# Mutating a minibinder against a YwqJ-related putative deaminase

The target was a YwqJ-related putative deaminase from Pectobacteriaceae.

Target sequence: MHNPSSWVDPFGLAGCSKELAQRKAQELRDSVTSNTQRSKLPRATSAVVDKATGKVYYGFSGRPLPNSIHPHLAERMPSPSLERWPVQNCAEFKGVNQALLDGSRLENLEVHTVKTISGDAFPMCSNCQTTIFGTIVTSG

Starting binder: MELVLSEDLYAVLEMENGKIKAIDFEDEENDKKIKIEVDEGKIRAEEKGDVYILSVNGKSYEFKKSDFEENDNYLYSDGPVELKEI

In silico complex, binder last:
């Protein structure tokens, strides 16, 4: 007899860990689009869930770029960037960086990124495919 | 003219010697990409105060400098870019 929280899953769907990062990214995206002029919206919104601690970290593409970069990411960053923007511009990078600086391990991080305007899943850019390798990316 | 007036338009400007050499537009809503290379006869791109002005085959479009950030010889938008025909 335990766990009344299991009754809040009306769908009984598998893949609950994928749903958490995705749900958090969508919740943040909905909040941002409701509270920000369209012309000021970031291109991408990302949520990062540490599955070991349950903590959630967020990232938006664009400015500000992080001033402190965890060494694990710094050693993996392409130089030069594989895109026409800096590696640090990516929403996934910012969220993963915050988690690592807070003591998370890469293998415990689940990452989901959406296009802020549409809410559609946003596949990783070329930079993130190497930089955050080892995380569990659910947005593609 | 085939420029898209989408609200989900993003751009990268390639700069050379302080001038716009080329513009890449990406319309994410329609999954469309447009590459425009500056050409003295038909395609002009210039800056004027707080805006850039793109002229293509007799039509001119204005977009804001404030939408762009610098990285090397590129200026890229992270927010959507609004093209206003003028």
């Amino acid at each position: 007899m335990h766990n009344p929280s299991s009754w809040v899953d009306p769908f009984g769907l598998a893949g609950c860990s994928k749903e958490l990062a995705q749900r958090k990214a969508q919740e943040l995206r909905d909040s941002v689009t409701s509270n920000t002029q369209r012309s000021k919206l970031p291109r991408a919104t990302s949520a990062v869930v540490d599955k070991a601690t349950g903590k959630v970290y967020y990232g938006f593409s664009g400015r500000p770029l992080p001033n402190s970069i965890h060494p694990h990411l710094a050693e993996r960053m392409p130089s030069p960037s594989l895109e026409r923007w800096p590696v640090q511009n990516c929403a996934e990078f910012k969220g993963v960086n915050q988690a690592l600086l807070d003591g998370s391990r890469l293998e415990n991080l689940e990452v989901h990124t959406v296009k802020t305007i549409s809410g559609d899943a946003f596949p990783m850019c070329s930079n993130c495919q190497t930089t955050i390798f080892g995380t569990i990316v659910t947005s593609g | 003219m085939e420029l898209v007036l989408s609200e989900d338009l993003y751009a990268v400007l390639e700069m050379e010697n302080g001038k716009i050499k080329a513009i890449d537009f990406e319309d994410e809503e329609n999954d469309k990409k447009i590459k425009i290379e500056v050409d003295e006869g038909k395609i002009r791109a210039e800056e004027k105060g707080d805006v850039y002005i793109l002229s293509v085959n007799g039509k001119s479009y204005e977009f804001k400098k404030s939408d762009f950030e610098e990285n090397d010889n590129y200026l890229y938008s992270d927010g959507p870019v609004e093209l206003k025909e003028i």

All structures and outcomes here came from computational predictions of the interface, and none was measured.

## The Trp85 patch and the binder loops

The first step changed tyrosine 76 to histidine in binder strand 8. The tyrosine had rested against the target's Trp85 and Pro86 and hydrogen bonded to its Asn89. Predicted binding was weaker than for the starting design, which remained the reference (the best design so far, on which each step was built). Histidine kept the Trp85 and Pro86 contacts but lost Asn89, probably because its smaller ring could not span the patch.

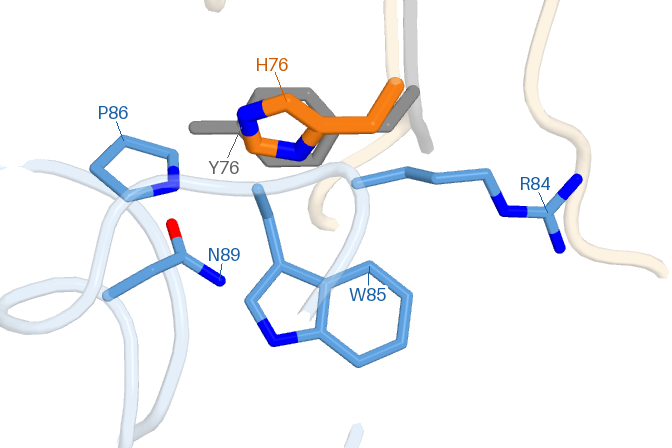
Tyrosine 76 to histidine, with the old side chain gray, the new one orange, and target residues including Trp85, Pro86 and Asn89 blue. Here and below, any dashes link polar atoms that lie close in one sampled model; a bond that most other predictions lack is treated as absent in the text.

Next came three loop mutations: aspartate 8 to methionine, glutamate 28 to tryptophan and proline 80 to tryptophan. On the target, the aspartate had paired with Arg38 and touched Ile117, the glutamate had paired with Arg43, and the proline had met Ser39 and Ile117. Together they gave weaker predicted binding. The binder shifted, and although its Trp28 lay against target Arg43, Trp85 and Phe122, the salt bridges of the replaced acids were gone. Added hydrophobic surface apparently did not compensate, but no single mutation could be blamed.

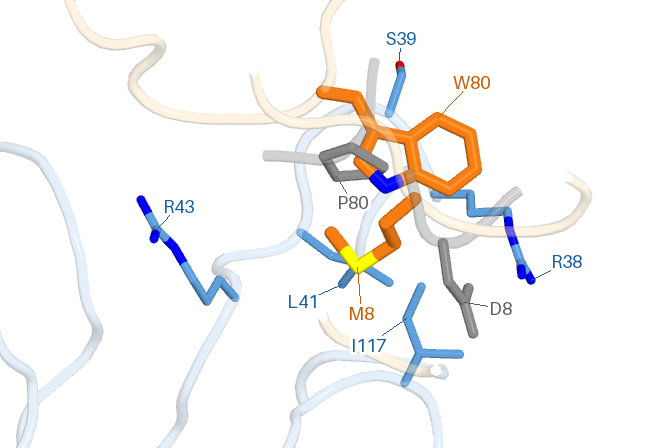
Proline 80 to tryptophan and aspartate 8 to methionine, with target Arg38, Ser39 and Ile117.

Tyrosine 76 to leucine put a branched side chain where the ring had met target Trp85, Pro86 and Asn89. Predicted binding became far weaker, and the binder could not be placed reliably. There were no new contacts to interpret, but the result suggested that hydrophobicity alone was not enough here.

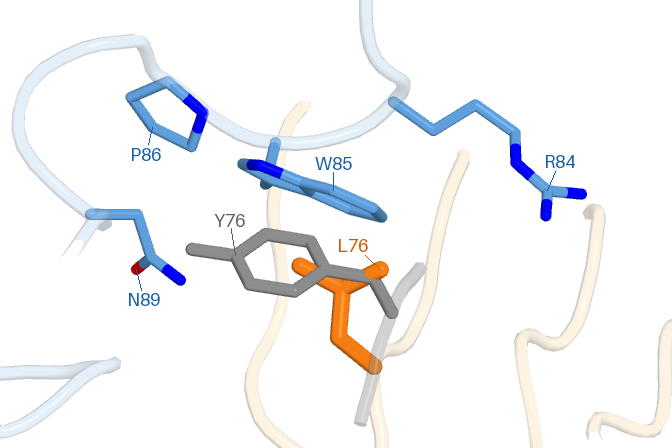
Tyrosine 76 to leucine, with target Trp85, Pro86 and Asn89.

Glutamate 28 to phenylalanine, made alone, replaced a salt-bridge partner of target Arg43. The result was weaker predicted binding. The ring settled against target Arg43 and Phe122, while binder Tyr76 lost its hold on target Asn89. An aromatic ring can stack on arginine, but here that seemed a poor trade for an opposite charge.

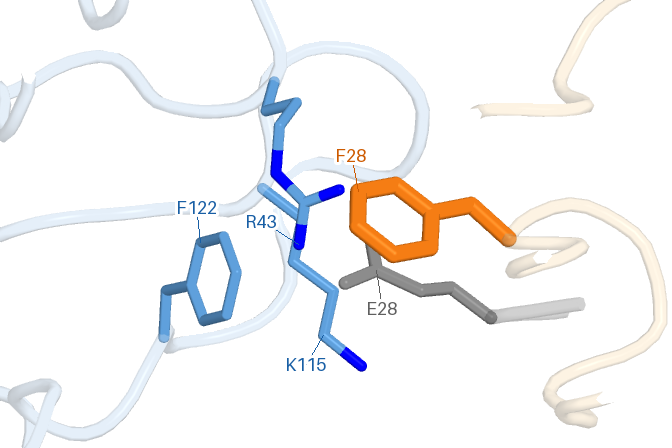
Glutamate 28 to phenylalanine, with target Arg43, Lys115 and Phe122.

## Around target Arg84 and Ile117

In strand 8, tyrosine 74 to arginine replaced a ring that had leaned on target Arg84. Predicted binding came out weaker. The new arginine touched the same residue, so the contacts did not explain the loss, though repulsion between the positive charges was a plausible cause.

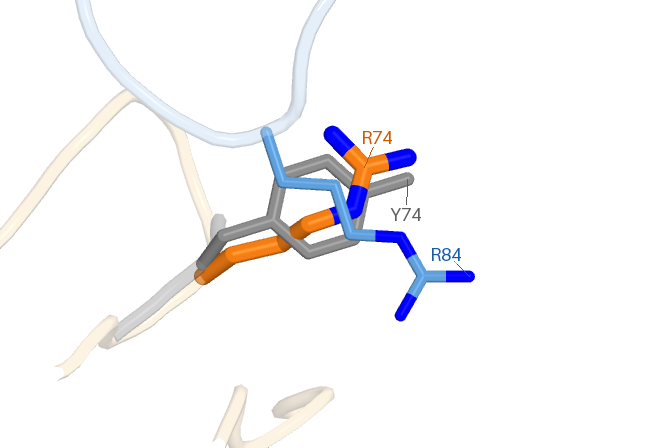
Tyrosine 74 to arginine, beside target Arg84.

The following step changed proline 80 to leucine, at the loop position that had touched target Ser39 and Ile117. Predicted binding was stronger, and this variant became the reference. Leucine kept Ile117 and met Arg38 in place of Ser39. Nearby, binder Asp78 gained a hydrogen bond to the backbone of target Arg63, while losing target Ser61 and its backbone pairing with target Arg43. Leucine probably suited the nonpolar surface of the isoleucine and the arginine's carbon chain, and removing proline may also have let the loop relax.

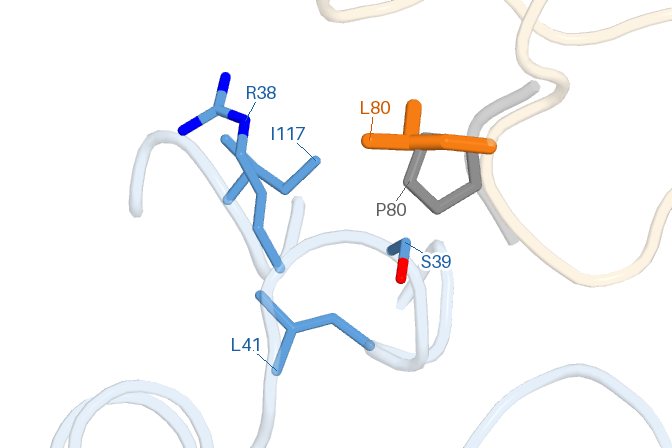
Proline 80 to leucine, with target Arg38, Ser39 and Ile117.

Onto that design went aspartate 67 to tyrosine, asparagine 71 to histidine and tyrosine 74 to tryptophan. Binder Asp67, in a loop, had made no lasting contact. Asn71, in strand 7, had touched target Trp85 and Pro86 and hydrogen bonded to the backbone of target Arg84, the residue that binder Tyr74 rested on. The combination made predicted binding stronger, and all three mutations were carried forward. His71 gave up the hydrogen bond but lay against target Arg84, Trp85 and Pro86, Trp74 stayed on Arg84, and Tyr67 still had no steady partner. Better aromatic packing around the arginine was a reasonable explanation, although this step could not divide the credit.

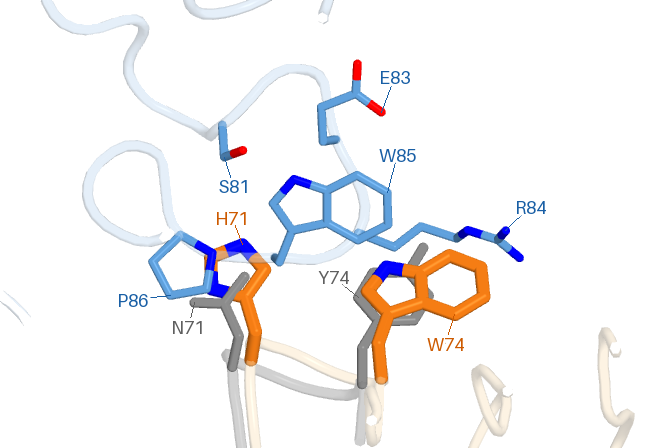
Asparagine 71 to histidine and tyrosine 74 to tryptophan, with target Arg84, Trp85 and Pro86.

## The binder loop facing target Gly62 and Arg63

One step combined tryptophan 74 to glutamine, aspartate 78 to threonine and leucine 80 to glutamine. On the target, the tryptophan had covered Arg84, the aspartate had touched Gly62 and paired with Arg63, and the leucine had met Arg38 and Ile117. Predicted binding was far weaker, with no dependable model of the complex. Losing a ring, a charge and an aliphatic contact at once probably removed too much support.

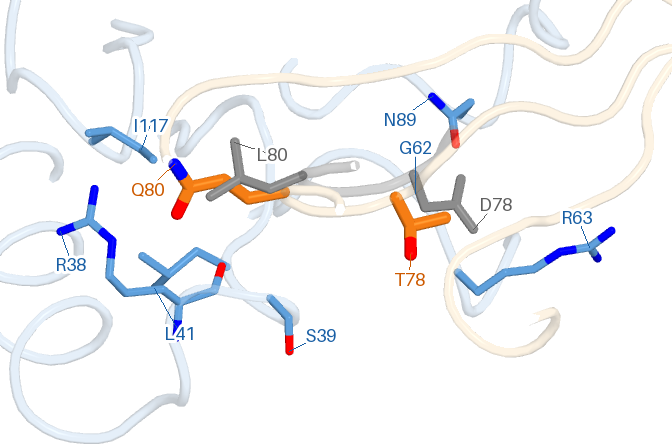
Aspartate 78 to threonine and leucine 80 to glutamine, with target Arg38, Gly62, Arg63 and Ile117.

Glutamate 26 to leucine, aspartate 78 to glutamate and leucine 80 to phenylalanine followed. Binder Glu26, in strand 2, had formed a salt bridge with target Arg43, while Asp78 had met target Gly62 and Arg63, and Leu80 target Arg38 and Ile117. This set also left predicted binding far weaker. Glu78 stayed beside its predecessor's partners and Phe80 added target Leu41, but Leu26 only grazed target Arg43 and Arg84. The missing charge at position 26 was a likely contributor, though it was not tested alone.

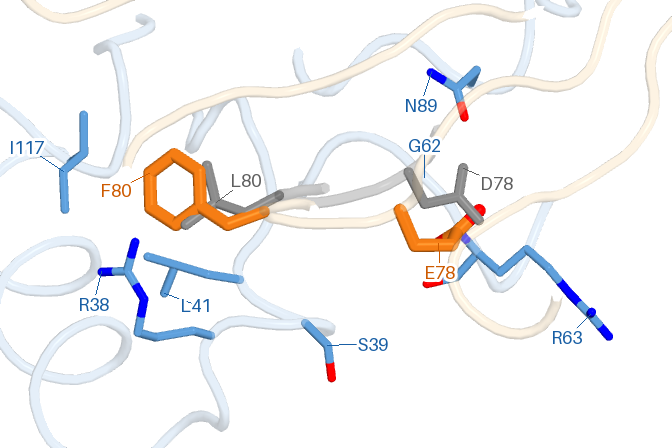
Aspartate 78 to glutamate and leucine 80 to phenylalanine, with target Arg38, Leu41, Gly62, Arg63 and Ile117.

Another step joined glutamate 28 to tryptophan, tryptophan 74 to tyrosine and aspartate 78 to lysine. Their target partners had been Arg43 for the glutamate, Arg84 for the tryptophan, and Gly62 and Arg63 for the aspartate. Much weaker predicted binding resulted, and no trustworthy arrangement emerged. Removing two acids and adding a lysine probably made the binder a poor match for this arginine-rich surface.

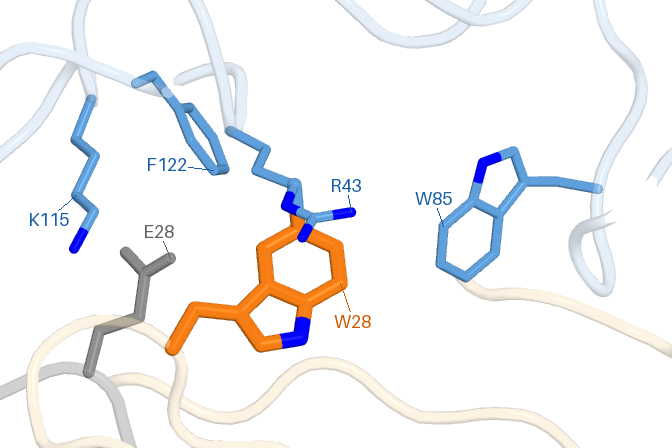
Glutamate 28 to tryptophan, with target Arg43, Trp85, Lys115 and Phe122.

## Target Arg43, Lys115 and the neighboring Trp85

Glutamate 28 to aspartate shortened a partner of target Arg43 by one carbon. Predicted binding grew stronger, making this the new reference. Asp28 kept the salt bridge, nestled against target Lys115 and Phe122, and hydrogen bonded to that lysine through its own backbone. Binder Glu26 gained a salt bridge with target Arg84, and binder Glu29 reached target Ile117 and Ser118. The shorter acid seemingly drew the loop closer without sacrificing charge pairing.

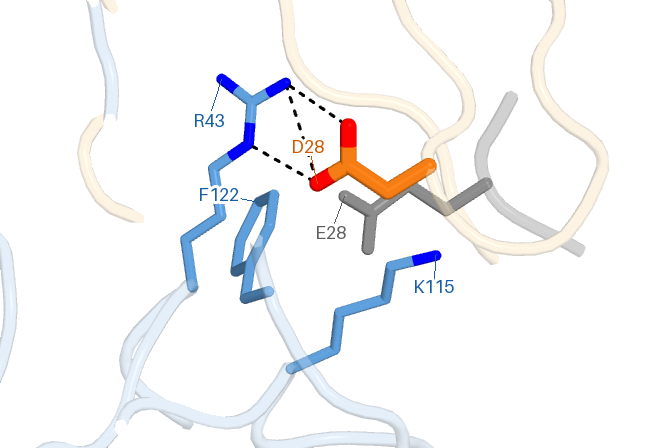
Glutamate 28 to aspartate, with target Arg43, Lys115 and Phe122.

Tyrosine 76 to leucine was then tried on this reference, where the ring still lay across target Trp85, Pro86 and Asn89. Once more, predicted binding was far weaker and the binder's placement was uncertain. The gains elsewhere had apparently not made the tyrosine dispensable.

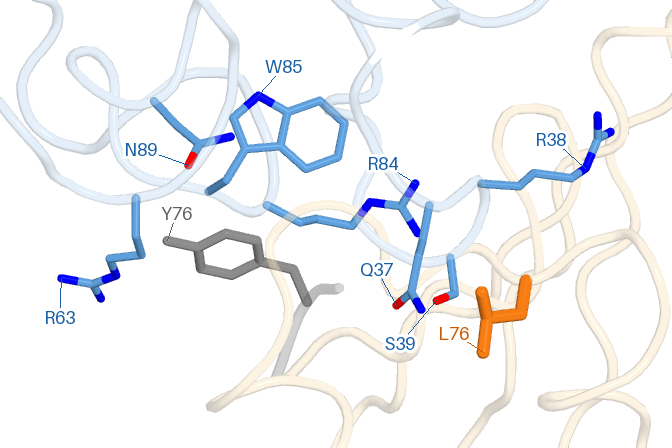
Tyrosine 76 to leucine, overlaid on the earlier design's pose, with target Arg84, Trp85 and Asn89 among the residues drawn.

Three strand mutations came together: tyrosine 10 to phenylalanine, glutamate 26 to phenylalanine and aspartate 31 to tyrosine. On the target, the tyrosine had rested on Arg43, the glutamate had bridged Arg43 and Arg84, and the aspartate had only brushed Lys115. Binding was predicted to be far weaker. Phe10 and Tyr31 behaved much like their predecessors, whereas Phe26 hardly reached target Arg84 and could form no salt bridge. That again pointed to the acid at position 26, without isolating it.

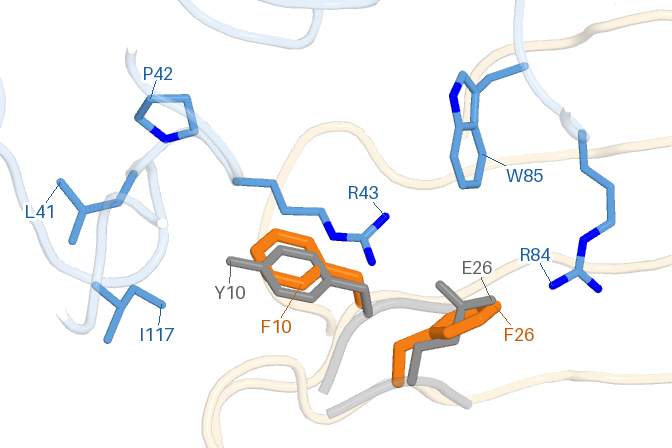
Tyrosine 10 to phenylalanine and glutamate 26 to phenylalanine, with target Arg43, Arg84 and Trp85.

## From target Ile117 across to Arg84

The next step made aspartate 8 to alanine, glutamate 29 to aspartate and aspartate 78 to alanine. Binder Asp8 had paired with target Arg38 and touched Ile117. Glu29 had met target Ile117 and Ser118, close to the like charge of Asp120, and Asp78 had engaged target Gly62 and the Arg63 backbone. Predicted binding ended up weaker. Ala8 lost the salt bridge, although binder Glu7 picked up target Arg38. Asp29 had no consistent partner, and Ala78 made only a backbone hydrogen bond with target Arg43. The shortened side chains probably gave up more than the rearrangement recovered.

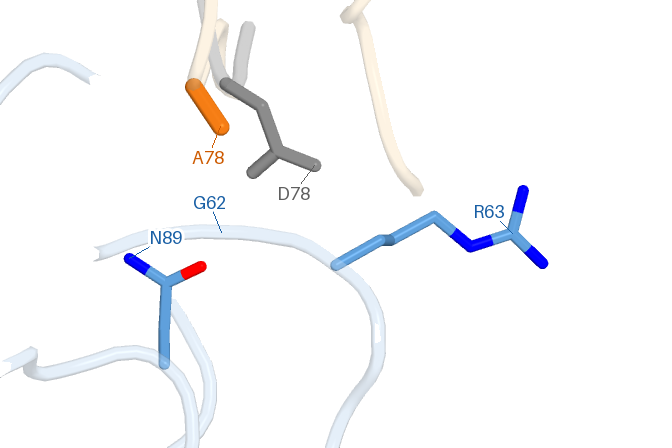
Aspartate 78 to alanine, with target Gly62, Arg63 and Asn89.

Aspartate 28 to glutamate, glutamate 29 to aspartate and leucine 80 to methionine were then combined. Binder Asp28 had held target Arg43, Lys115 and Phe122, Glu29 had met target Ile117 and Ser118, and Leu80 had lain on target Arg38 and Ile117. Despite the unchanged charge, predicted binding was far weaker. Methionine kept leucine's partners and added target Ser39, but both acids were left with only glancing contacts. Side-chain length in their loop therefore seemed important, although a cost from methionine could not be excluded.

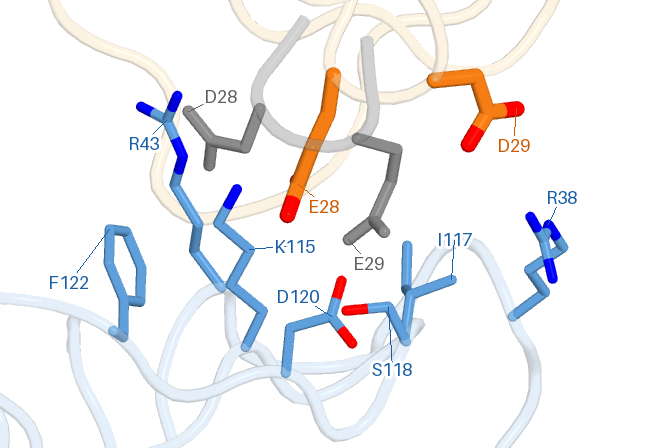
Aspartate 28 to glutamate and glutamate 29 to aspartate, with target Arg43, Lys115, Ile117 and Ser118.

Tryptophan 74 to tyrosine, on its own, restored the original ring at the position touching target Arg84. This made predicted binding weaker. Tyrosine still met the arginine, but binder Asp28 lost its packing against target Lys115 and Phe122, and binder Glu29 its hydrogen bond to target Ser118. The step isolated a benefit of tryptophan in this design, perhaps because the broader ring covered the arginine better and steadied the binder's orientation.

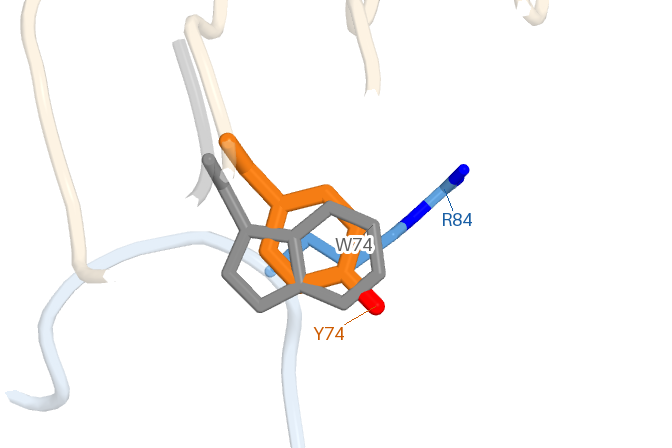
Tryptophan 74 to tyrosine, beside target Arg84.

Leucine 80 to histidine put a polar ring where leucine had met target Arg38 and Ile117. Predicted binding was weaker than for the reference. Histidine touched and hydrogen bonded to Arg38 but lost Ile117, and binder Asp8 lost its salt bridge to the same arginine. The new hydrogen bond was probably worth less than the interactions it displaced.

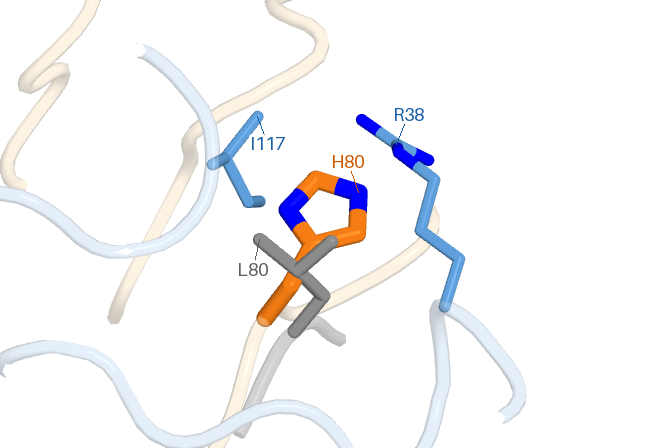
Leucine 80 to histidine, with target Arg38 and Ile117.

## The whole interface

The best design overall carried glutamate 28 to aspartate, aspartate 67 to tyrosine, asparagine 71 to histidine, tyrosine 74 to tryptophan and proline 80 to leucine. Its predicted binding was far stronger than that of the starting binder, and its interface was modelled with confidence.

Final binder: MELVLSEDLYAVLEMENGKIKAIDFEDDENDKKIKIEVDEGKIRAEEKGDVYILSVNGKSYEFKKSYFEEHDNWLYSDGLVELKEI

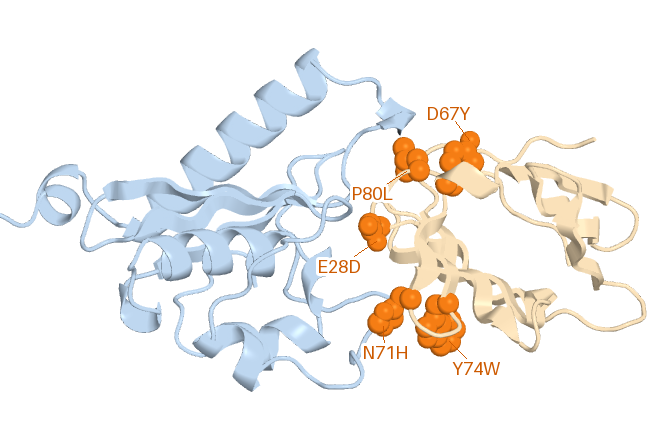
The final complex, with the target pale blue, the binder pale orange, and side chains that differ from the start as orange spheres.

The predictions favored a binder that met the target's arginines with acids: Asp8 at Arg38, Asp24 at Arg84, Glu26 between Arg43 and Arg84, Asp28 at Arg43, and Glu69 at Arg63. Only position 28 was tested alone, and there the shorter acid did best. Binder Asp24 and Glu69 were never varied, while Asp8, Glu26, Glu29 and Asp78 were changed only in combinations, all with weaker predicted binding.

They also favored binder rings around the target's Arg84 to Pro86 loop, with tyrosine at 76 and tryptophan at 74, along with leucine at 80 against target Arg38 and Ile117. Binder His71 joined the ring cluster, but its own contribution, like that of Tyr67, remained unknown.

The changes they disfavored were a smaller or nonaromatic residue at binder position 76, a polar one at 80, positive charges near the target's arginines, and hydrophobic replacements for salt-bridging acids, even where those added packing.